# Reshaping a nanobody against a DUF507 protein

The target is a DUF507 domain-containing protein from Nitrospirota, possibly just one domain of it: MRLAKERVHHMAESVIARLHELGYLEVTGDRKALRDSLEQTMTEELAVEDRLNAEVRRMMQPYERQIEQGQVDYQKMFTMIKQKLVRERGIIL

The starting binder is a nanobody: QVKLQESGGGLVQPGESLTLSCAVSVRVSDIDVMGWYRQAPGKQREMVASIQDADYINYLDSVKGRFTVSRDNTKNTVKLQMNSLKPEDTAIYYCNAYKVTSTEIVQYWGQGTQVTVSS

The two are predicted to dock like this:
């Protein structure tokens, strides 16, 4: 599930603030650049499933006619491909 | 490269049974979806039965209860048991397989075996 951009932004700010409060983090450079970098990394990680789903849909495109004719069950094939890619690539969902 | 070879077709009378067999050149467990299709003269090819892993089996509505698909991993074959055959089941029957790679789905077909149910 994809989180809203504002929520990811607040999570990134909260993580930085908490690490600083606990003494695990000292920021000697641009604090905004650090927050923006963390936010971007979190956004990319949370989007992994969306990109995986898009890739599975792309792989299935050549079989649209077979799916429409009932020769292949779309949801079963989608799930099987997705799980195979998750295992082969070591993806954490 | 996967190769599929059907056998077991023939001429039968209505109500009789046939067992089709499909020999697979790789381990059956390396194939993601196996199935049987048929094509009667002048008609479109249609799925008769599909078997994925142990938990998914699907049938054409008109053959449900009469046909049974199964995998035999020890003999490296896929079978279609056809009971209570009707003249409308007359067709060339094809074994079909799908293998998912890291980038695409690859589909394989056998040469087909004729099933004729006398009218």
């Amino acid at each position: 599930m994809r989180l809203a951009k504002e929520r990811v932004h607040h999570m990134a700010e909260s993580v930085i603030a908490r690490l600083h409060e606990l003494g695990y983090l000292e920021v000697t450079g641009d604090r905004k650049a650090l927050r923006d970098s963390l936010e971007q990394t979190m956004t990319e990680e949370l989007a992994v499933e969306d990109r995986l789903n898009a890739e599975v849909r792309r792989m299935m495109q050549p079989y649209e006619r077979q799916i429409e004719q009932g020769q292949v069950d779309y949801q079963k094939m989608f799930t099987m491909i997705k799980q195979k890619l998750v295992r082969e690539r070591g993806i954490i969902l | 490269q996967v190769k599929l070879q059907e056998s077991g077709g023939g001429l039968v009378q209505p109500g009789e049974s046939l067992t089709l067999s499909c020999a697979v050149s790789v381990r059956v467990s390396d194939i993601d979806v196996m199935g049987w299709y048929r094509q009667a003269p002048g008609k479109q090819r249609e799925m008769v039965a599909s078997i994925q892993d142990a938990d998914y089996i699907n049938y054409l509505d008109s053959v449900k209860g009469r046909f049974t698909v199964s995998r035999d991993n020890t003999k490296n074959t896929v079978k279609l048991q056809m009971n209570s055959l009707k003249p409308e089941d007359t067709a060339i029957y094809y074994c079909n397989a799908y293998k998912v790679t890291s980038t695409e789905i690859v589909q394989y077909w056998g040469q087909g075996t004729q099933v004729t149910v006398s009218s």

Numbering runs sequentially along each chain, with no antibody scheme. The target site combines greasy helical residues (Met59, Met77, Met80, Ile81), charged ones (Lys84, Glu88, Arg89) and loop residues Tyr63, Gln71 and Val72. The nanobody meets it mainly through CDR3, while framework Tyr37 and Met47 lie against target Gln71.

All structures and outcomes here are computed, and none has been tested experimentally. Each trial makes substitutions in the nanobody and is compared with the incumbent, the best design so far.

## Q52D and S102T

What comes of an acid in CDR2 and a branched side chain in CDR3? The pair is predicted to diminish binding. In the incumbent, Gln52 rests on target Met80 and Ser102 makes a backbone hydrogen bond with target Arg89. The variant has no reliable pose, so either substitution could be responsible.

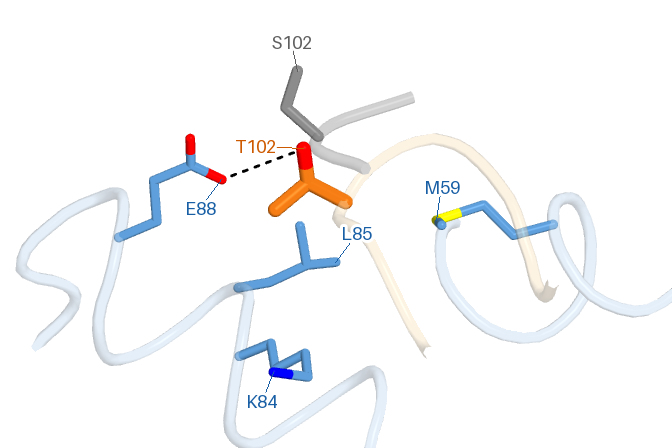
S102T beside target Met59, Lys84, Leu85 and Glu88, with the old side chain gray, the new one orange and target residues blue. These views use one predicted model apiece and draw its polar contacts as dashes; the text goes by what most predictions agree on, which may be fewer bonds.

## Y98S and Q107Y

Suppose CDR3 gives up one tyrosine and gains another? The result is a predicted loss, with no dependable placement. Tyr98 covers target Tyr63, Val72 and Met77, and Gln107 also leans on Tyr63. Serine is probably too small to cover that patch, though the new tyrosine may contribute to the loss.

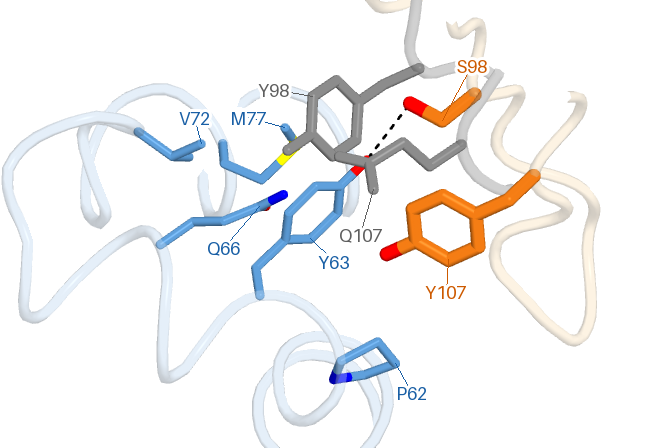
Y98S and Q107Y near target Tyr63, Gln66, Val72 and Met77.

## V33I and V100I

Does it matter if two valines each grow by a carbon? Predicted binding is essentially unchanged, and the incumbent stays. In CDR1, Ile33 settles against target Met77, which valine only grazed. In CDR3, Ile100 repeats valine's packing on target Met80, Ile81 and Lys84 and its backbone bond with Lys84. Tyr98 gains a hydrogen bond to target Gln66, without evident benefit.

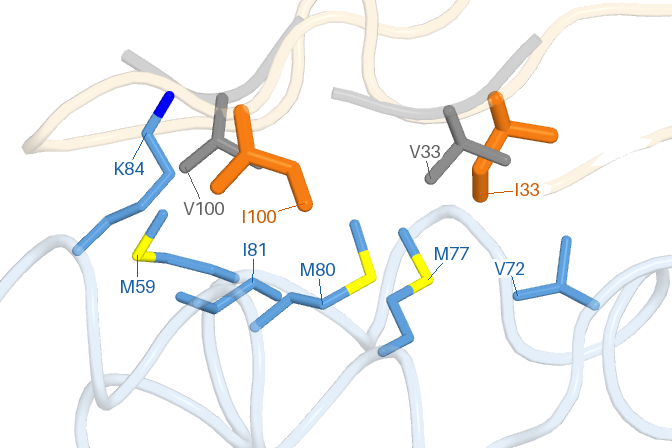
V100I and V33I among target Met77, Met80, Ile81 and Lys84.

## V100R and S102A

How does CDR3 fare with an added charge and one hydroxyl fewer? It is predicted to bind about as well, so neither substitution is kept. The pose changes, however. Arg100 hydrogen-bonds to target Tyr63 and packs against it, Met80 and Ile81, giving up Lys84. Ala102 loses target Arg89 and only brushes Pro62 and Tyr63. Similar outcomes can conceal different interfaces.

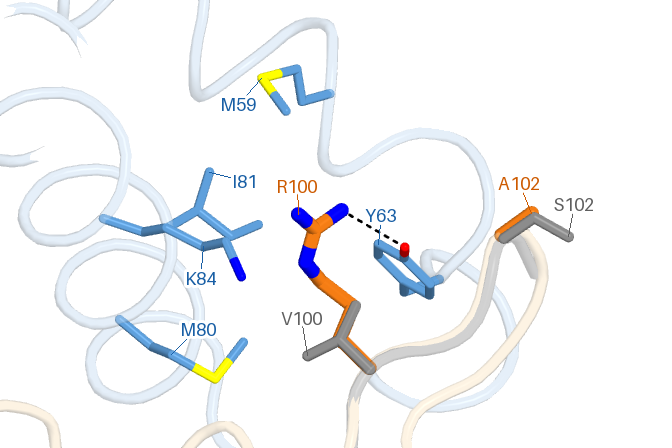
V100R and S102A near target Tyr63, Met80, Ile81 and Lys84, with the old binder laid onto the new pose.

## V100F and I105T

What if one CDR3 residue grows while another turns polar? This variant is predicted to bind more weakly, and its position on the target is uncertain. The incumbent's Ile105 nestles among target Met59, Met60, Tyr63 and Ile81. Threonine would offer them less hydrocarbon, while a ring at 100 might crowd the neighbouring helix.

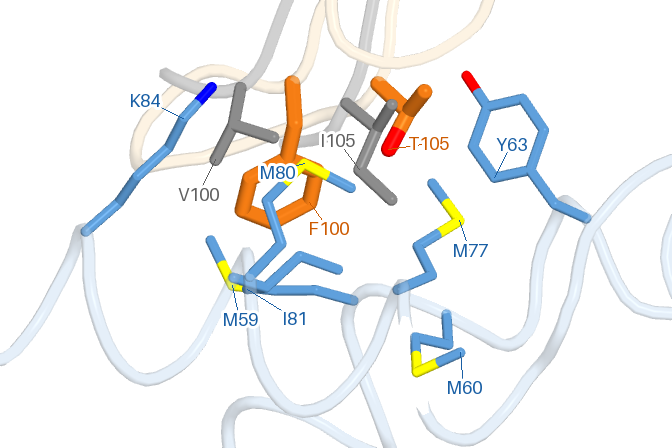
V100F and I105T amid target Met59, Tyr63, Met80, Ile81 and Lys84.

## Y56F and Y98R

What follows from replacing tyrosines in both CDR2 and CDR3? The design is a poorer predicted binder and finds no convincing pose. Tyr56 has no lasting target contact, so suspicion falls on Arg98, which replaces the ring over target Tyr63, Val72 and Met77 with a flexible, charged chain.

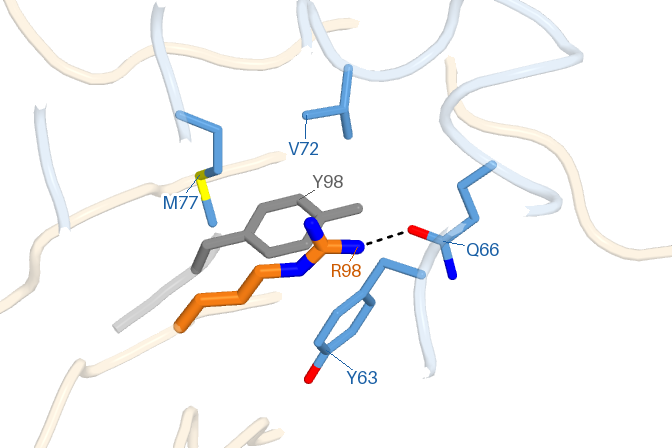
Y98R beside target Tyr63, Gln66, Val72 and Met77.

## Q52D and Y98F

What happens when the CDR2 aspartate accompanies a phenylalanine in CDR3? The pair is predicted to boost binding, and both substitutions enter the incumbent. Phe98 keeps tyrosine's packing on target Tyr63, Val72 and Met77, while Asp52 loses glutamine's steady contact with target Met80. Shedding a hydroxyl may suit a largely nonpolar patch, but the contacts do not explain the gain or assign it to either change.

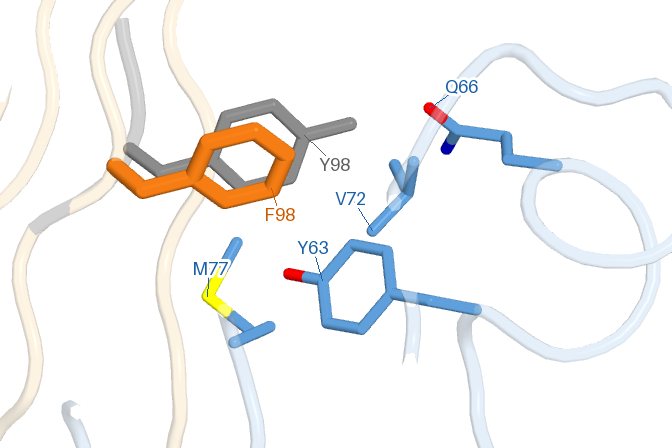
Y98F beside target Tyr63, Gln66, Val72 and Met77.

## N58K and V106P

How about lysine in CDR2 with proline in CDR3? Together they give a predicted loss and no trustworthy pose. Asn58 only skims target Lys76, and Val106 skims target Tyr63. Lysine could repel Lys76, and proline could distort the backbone next to Ile105, which hydrogen-bonds with Tyr63.

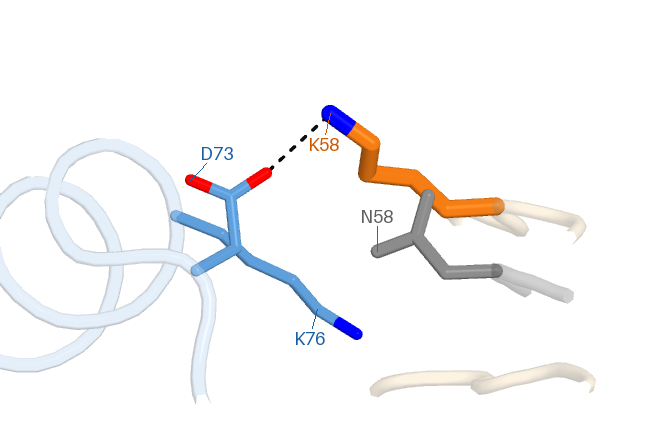
N58K near target Asp73 and Lys76.

## V100L and I105F

What do two larger hydrophobes do in CDR3? They are predicted to diminish binding sharply, leaving no reliable pose. The incumbent's Val100 fits against target Ile81 and Lys84, and Ile105 shares Ile81 with it. Both replacements are greasy, so the problem is more plausibly one of shape.

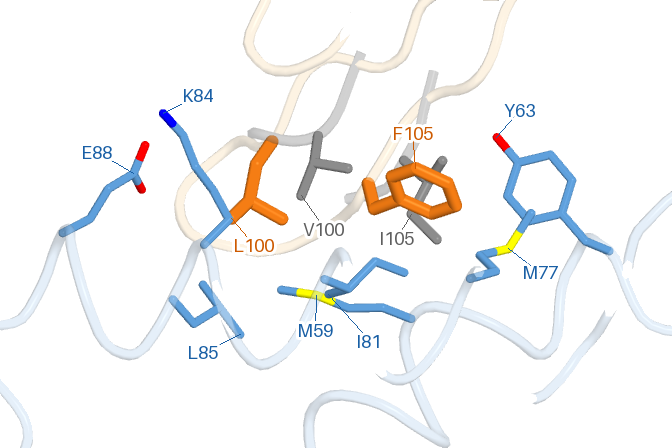
I105F and V100L among target Met59, Tyr63, Met77, Ile81 and Lys84.

## F98W and S102N

Do a bigger ring and an amide in CDR3 make a difference? The prediction hardly moves, and the incumbent stands. Trp98 covers the same target residues as phenylalanine: Tyr63, Val72 and Met77. Asn102 retains the backbone bond with target Arg89 and adds another hydrogen bond to it. The patch seems to accept different aromatic rings, and an extra bond need not bring a gain.

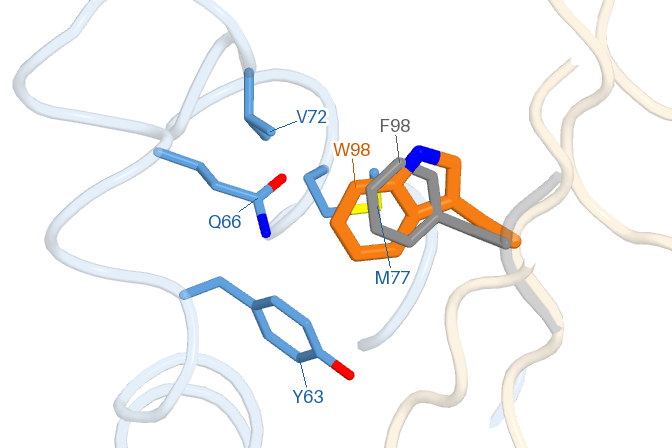
F98W beside target Tyr63, Gln66, Val72 and Met77.

## I57F and I105N

What if two isoleucines become a ring and an amide? The predicted loss is large, and the complex cannot be placed with confidence. Ile57 in CDR2 has no regular target partner. Asn105 is the likelier cause, since it offers a polar group to target Met59, Met60, Tyr63 and Ile81, although Phe57 could disturb its own loop.

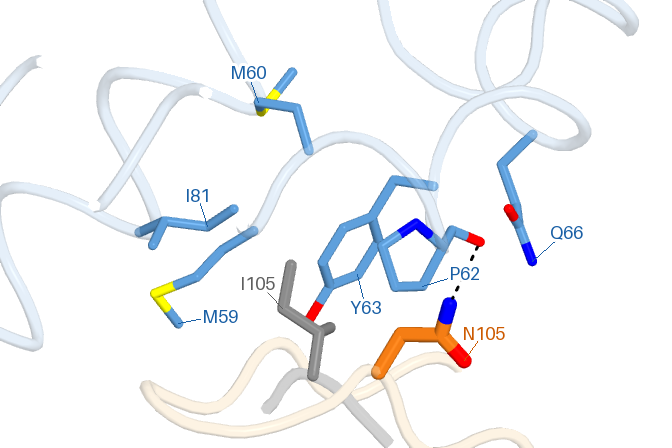
I105N amid target Met59, Met60, Tyr63 and Ile81.

## F98Y and T103I

What does restoring tyrosine do alongside a new isoleucine in CDR3? The design is a much poorer predicted binder, without a settled pose. Phe98 sits on target Tyr63, Val72 and Met77, while Thr103 just reaches target Met59. Tyrosine occupied that patch in the starting design, so the hydroxyl alone seems an incomplete explanation, and Ile103 may matter too.

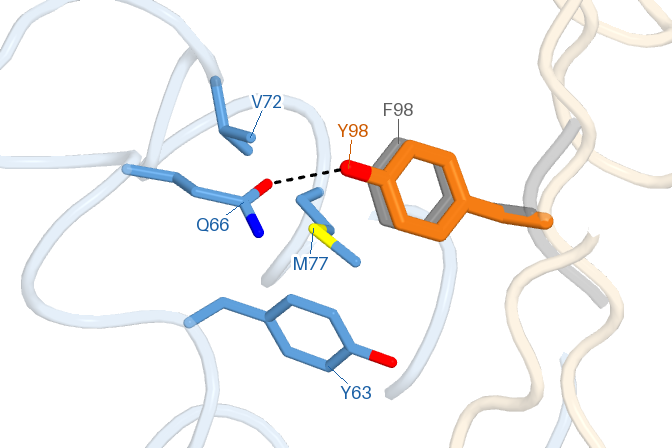
F98Y beside target Tyr63, Gln66, Val72 and Met77.

## D32Y and V106K

What follows when CDR1 loses an acid and CDR3 gains a base? The nanobody is predicted to bind far more weakly, and no credible pose emerges. Asp32 packs against target Met80 and Lys84 and forms a salt bridge with the lysine, which tyrosine cannot do. Lys106 also adds positive charge when approaching a site that already carries several basic residues.

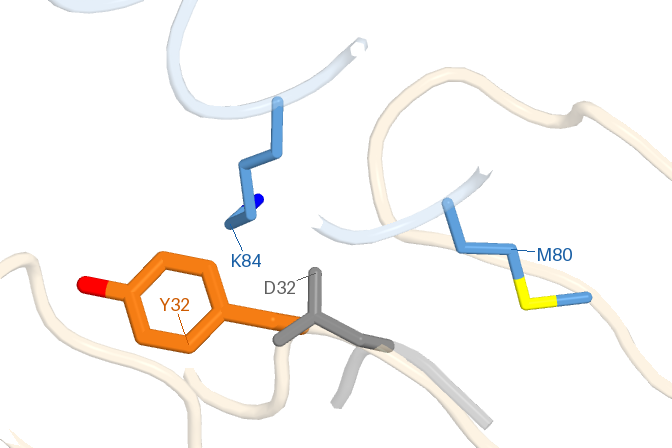
D32Y next to target Met80 and Lys84.

## V100I and V106L

And if both of these CDR3 valines gain a carbon? This version is predicted to bind more tightly and becomes the incumbent. Ile100 adds target Met80 and a backbone bond with Lys84 to valine's packing on Ile81 and Lys84. Leu106 still only grazes target Tyr63. Elsewhere, Asp52 picks up Met80, while Asp32 stops packing on Met80 and Lys84.

Fuller coverage of the helix may help. Yet V100I brought no predicted gain alongside V33I, so its partner or the changed background may matter.

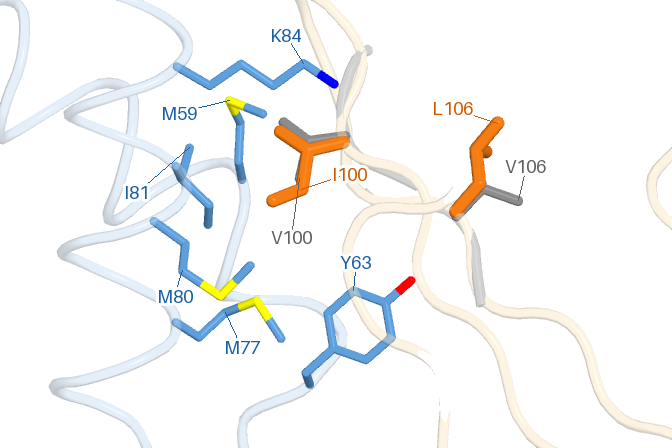
V100I and V106L near target Tyr63, Met80, Ile81 and Lys84.

## S102Q and I105L

What comes of a longer polar side chain and a shifted branch point in CDR3? The predicted gain is large, and both substitutions are carried forward. Gln102 keeps the backbone bond with target Arg89 and adds hydrogen bonds to Glu88 and Arg89. Leu105 trades target Met59 and Met60 for Met77, retaining Ile81 and both packing and a backbone bond with Tyr63. Asp32 packs on target Lys84 again, and Gln107 gains a backbone bond with Tyr63.

Glutamine's reach may let it link the two charged residues, while leucine may seat the loop better. Their separate contributions are unknown.

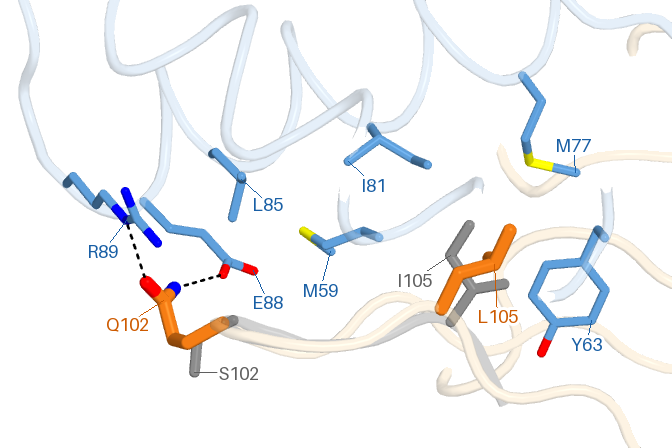
I105L and S102Q with target Tyr63, Met77, Ile81, Glu88 and Arg89.

## V33I and F98R

How do isoleucine in CDR1 and arginine in CDR3 fare on this background? They are predicted to diminish binding greatly, with no dependable pose. Val33 now rests on target Met80, so extra bulk could matter. Still, Ile33 was tolerated earlier, whereas both Arg98 variants lose ground, suggesting that target Tyr63, Val72 and Met77 prefer a ring.

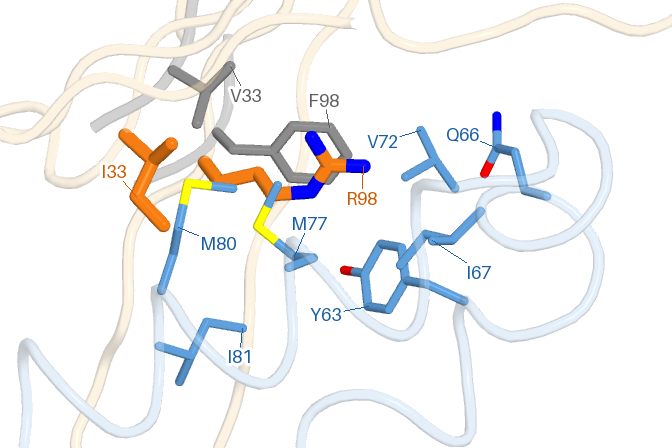
F98R and V33I near target Tyr63, Val72, Met77 and Met80.

## V33H and L105F

What happens with new rings in CDR1 and CDR3? The result is a far poorer predicted binder. His33 adds target Met77 to Met80, and Phe105 adds Met59 and Met80 to leucine's partners. Meanwhile, nanobody Asp52, Tyr56 and Phe98 lose their packing on target Met80, Lys76 and Val72, respectively. The rings may gain local contact by displacing the rest of the interface.

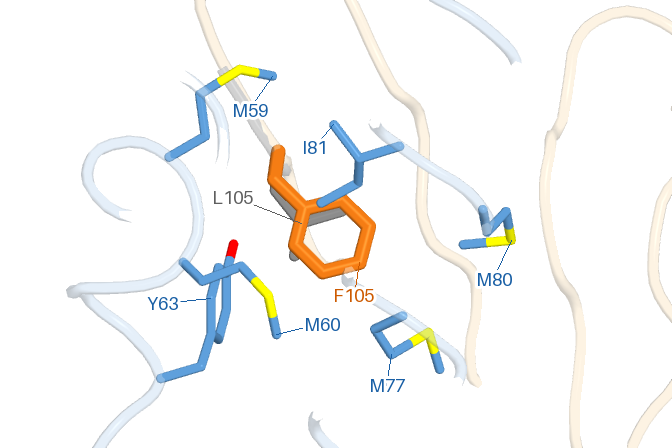
L105F among target Met59, Tyr63, Met77, Met80 and Ile81.

## L105M and L106Y

What if the neighbouring CDR3 leucines become methionine and tyrosine? Binding suffers a large predicted loss. Met105 keeps the backbone bond with target Tyr63 and the packing on Tyr63, Met77 and Ile81, while Tyr106 remains marginal against Tyr63. Nanobody Glu104 gains a salt bridge with target Arg58, and framework Gln44 loses target Gln69. These modest shifts do not explain so large a drop.

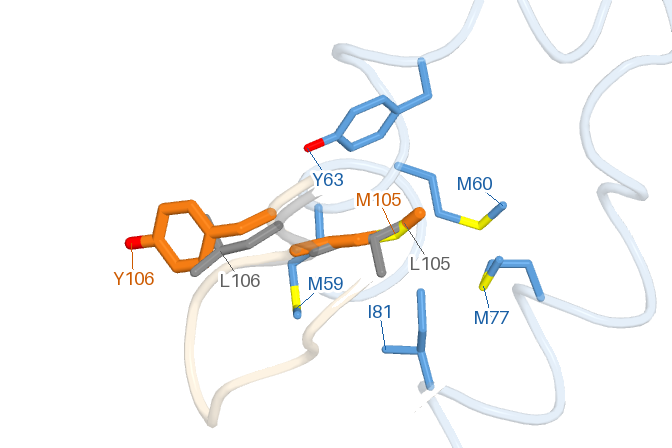
L105M and L106Y near target Met59, Tyr63, Met77 and Ile81.

## What this target wants from a binder

The best design carries Q52D, Y98F, V100I, S102Q, I105L and V106L, and is predicted to bind far more tightly than the start: QVKLQESGGGLVQPGESLTLSCAVSVRVSDIDVMGWYRQAPGKQREMVASIDDADYINYLDSVKGRFTVSRDNTKNTVKLQMNSLKPEDTAIYYCNAFKITQTELLQYWGQGTQVTVSS

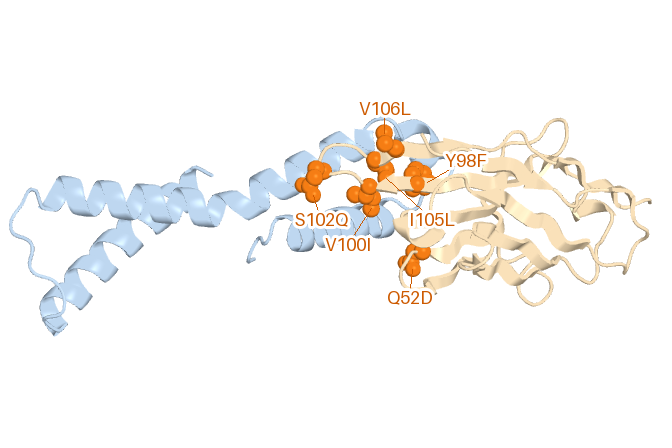
The final complex, with the target pale blue, the binder pale orange and side chains that differ from the start as orange spheres.

The predictions favor a hydrophobic CDR3 core: an aromatic ring at 98 over target Tyr63, Val72 and Met77, isoleucine at 100 against Met80, Ile81 and Lys84, and leucine at 105 against Tyr63, Met77 and Ile81.

Around that core, they favor matched polar partners. Nanobody Asp32 pairs with target Lys84, Gln102 bonds to Glu88 and Arg89, and Gln107 engages Tyr63 and Gln66. Framework Tyr37 and Arg45 hold target Gln71, while Val33 and Asp52 rest on target Met80.

Since every trial changes two residues, the warnings apply to combinations. The predictions disfavor designs with serine or arginine at 98, a polar residue, phenylalanine or methionine at 105, proline at 106, or tyrosine replacing the acid at 32. Overall, they favor side chains that fit the hydrophobic surface while preserving the contacts around it, and extra bulk or extra bonds alone are no guarantee of a gain.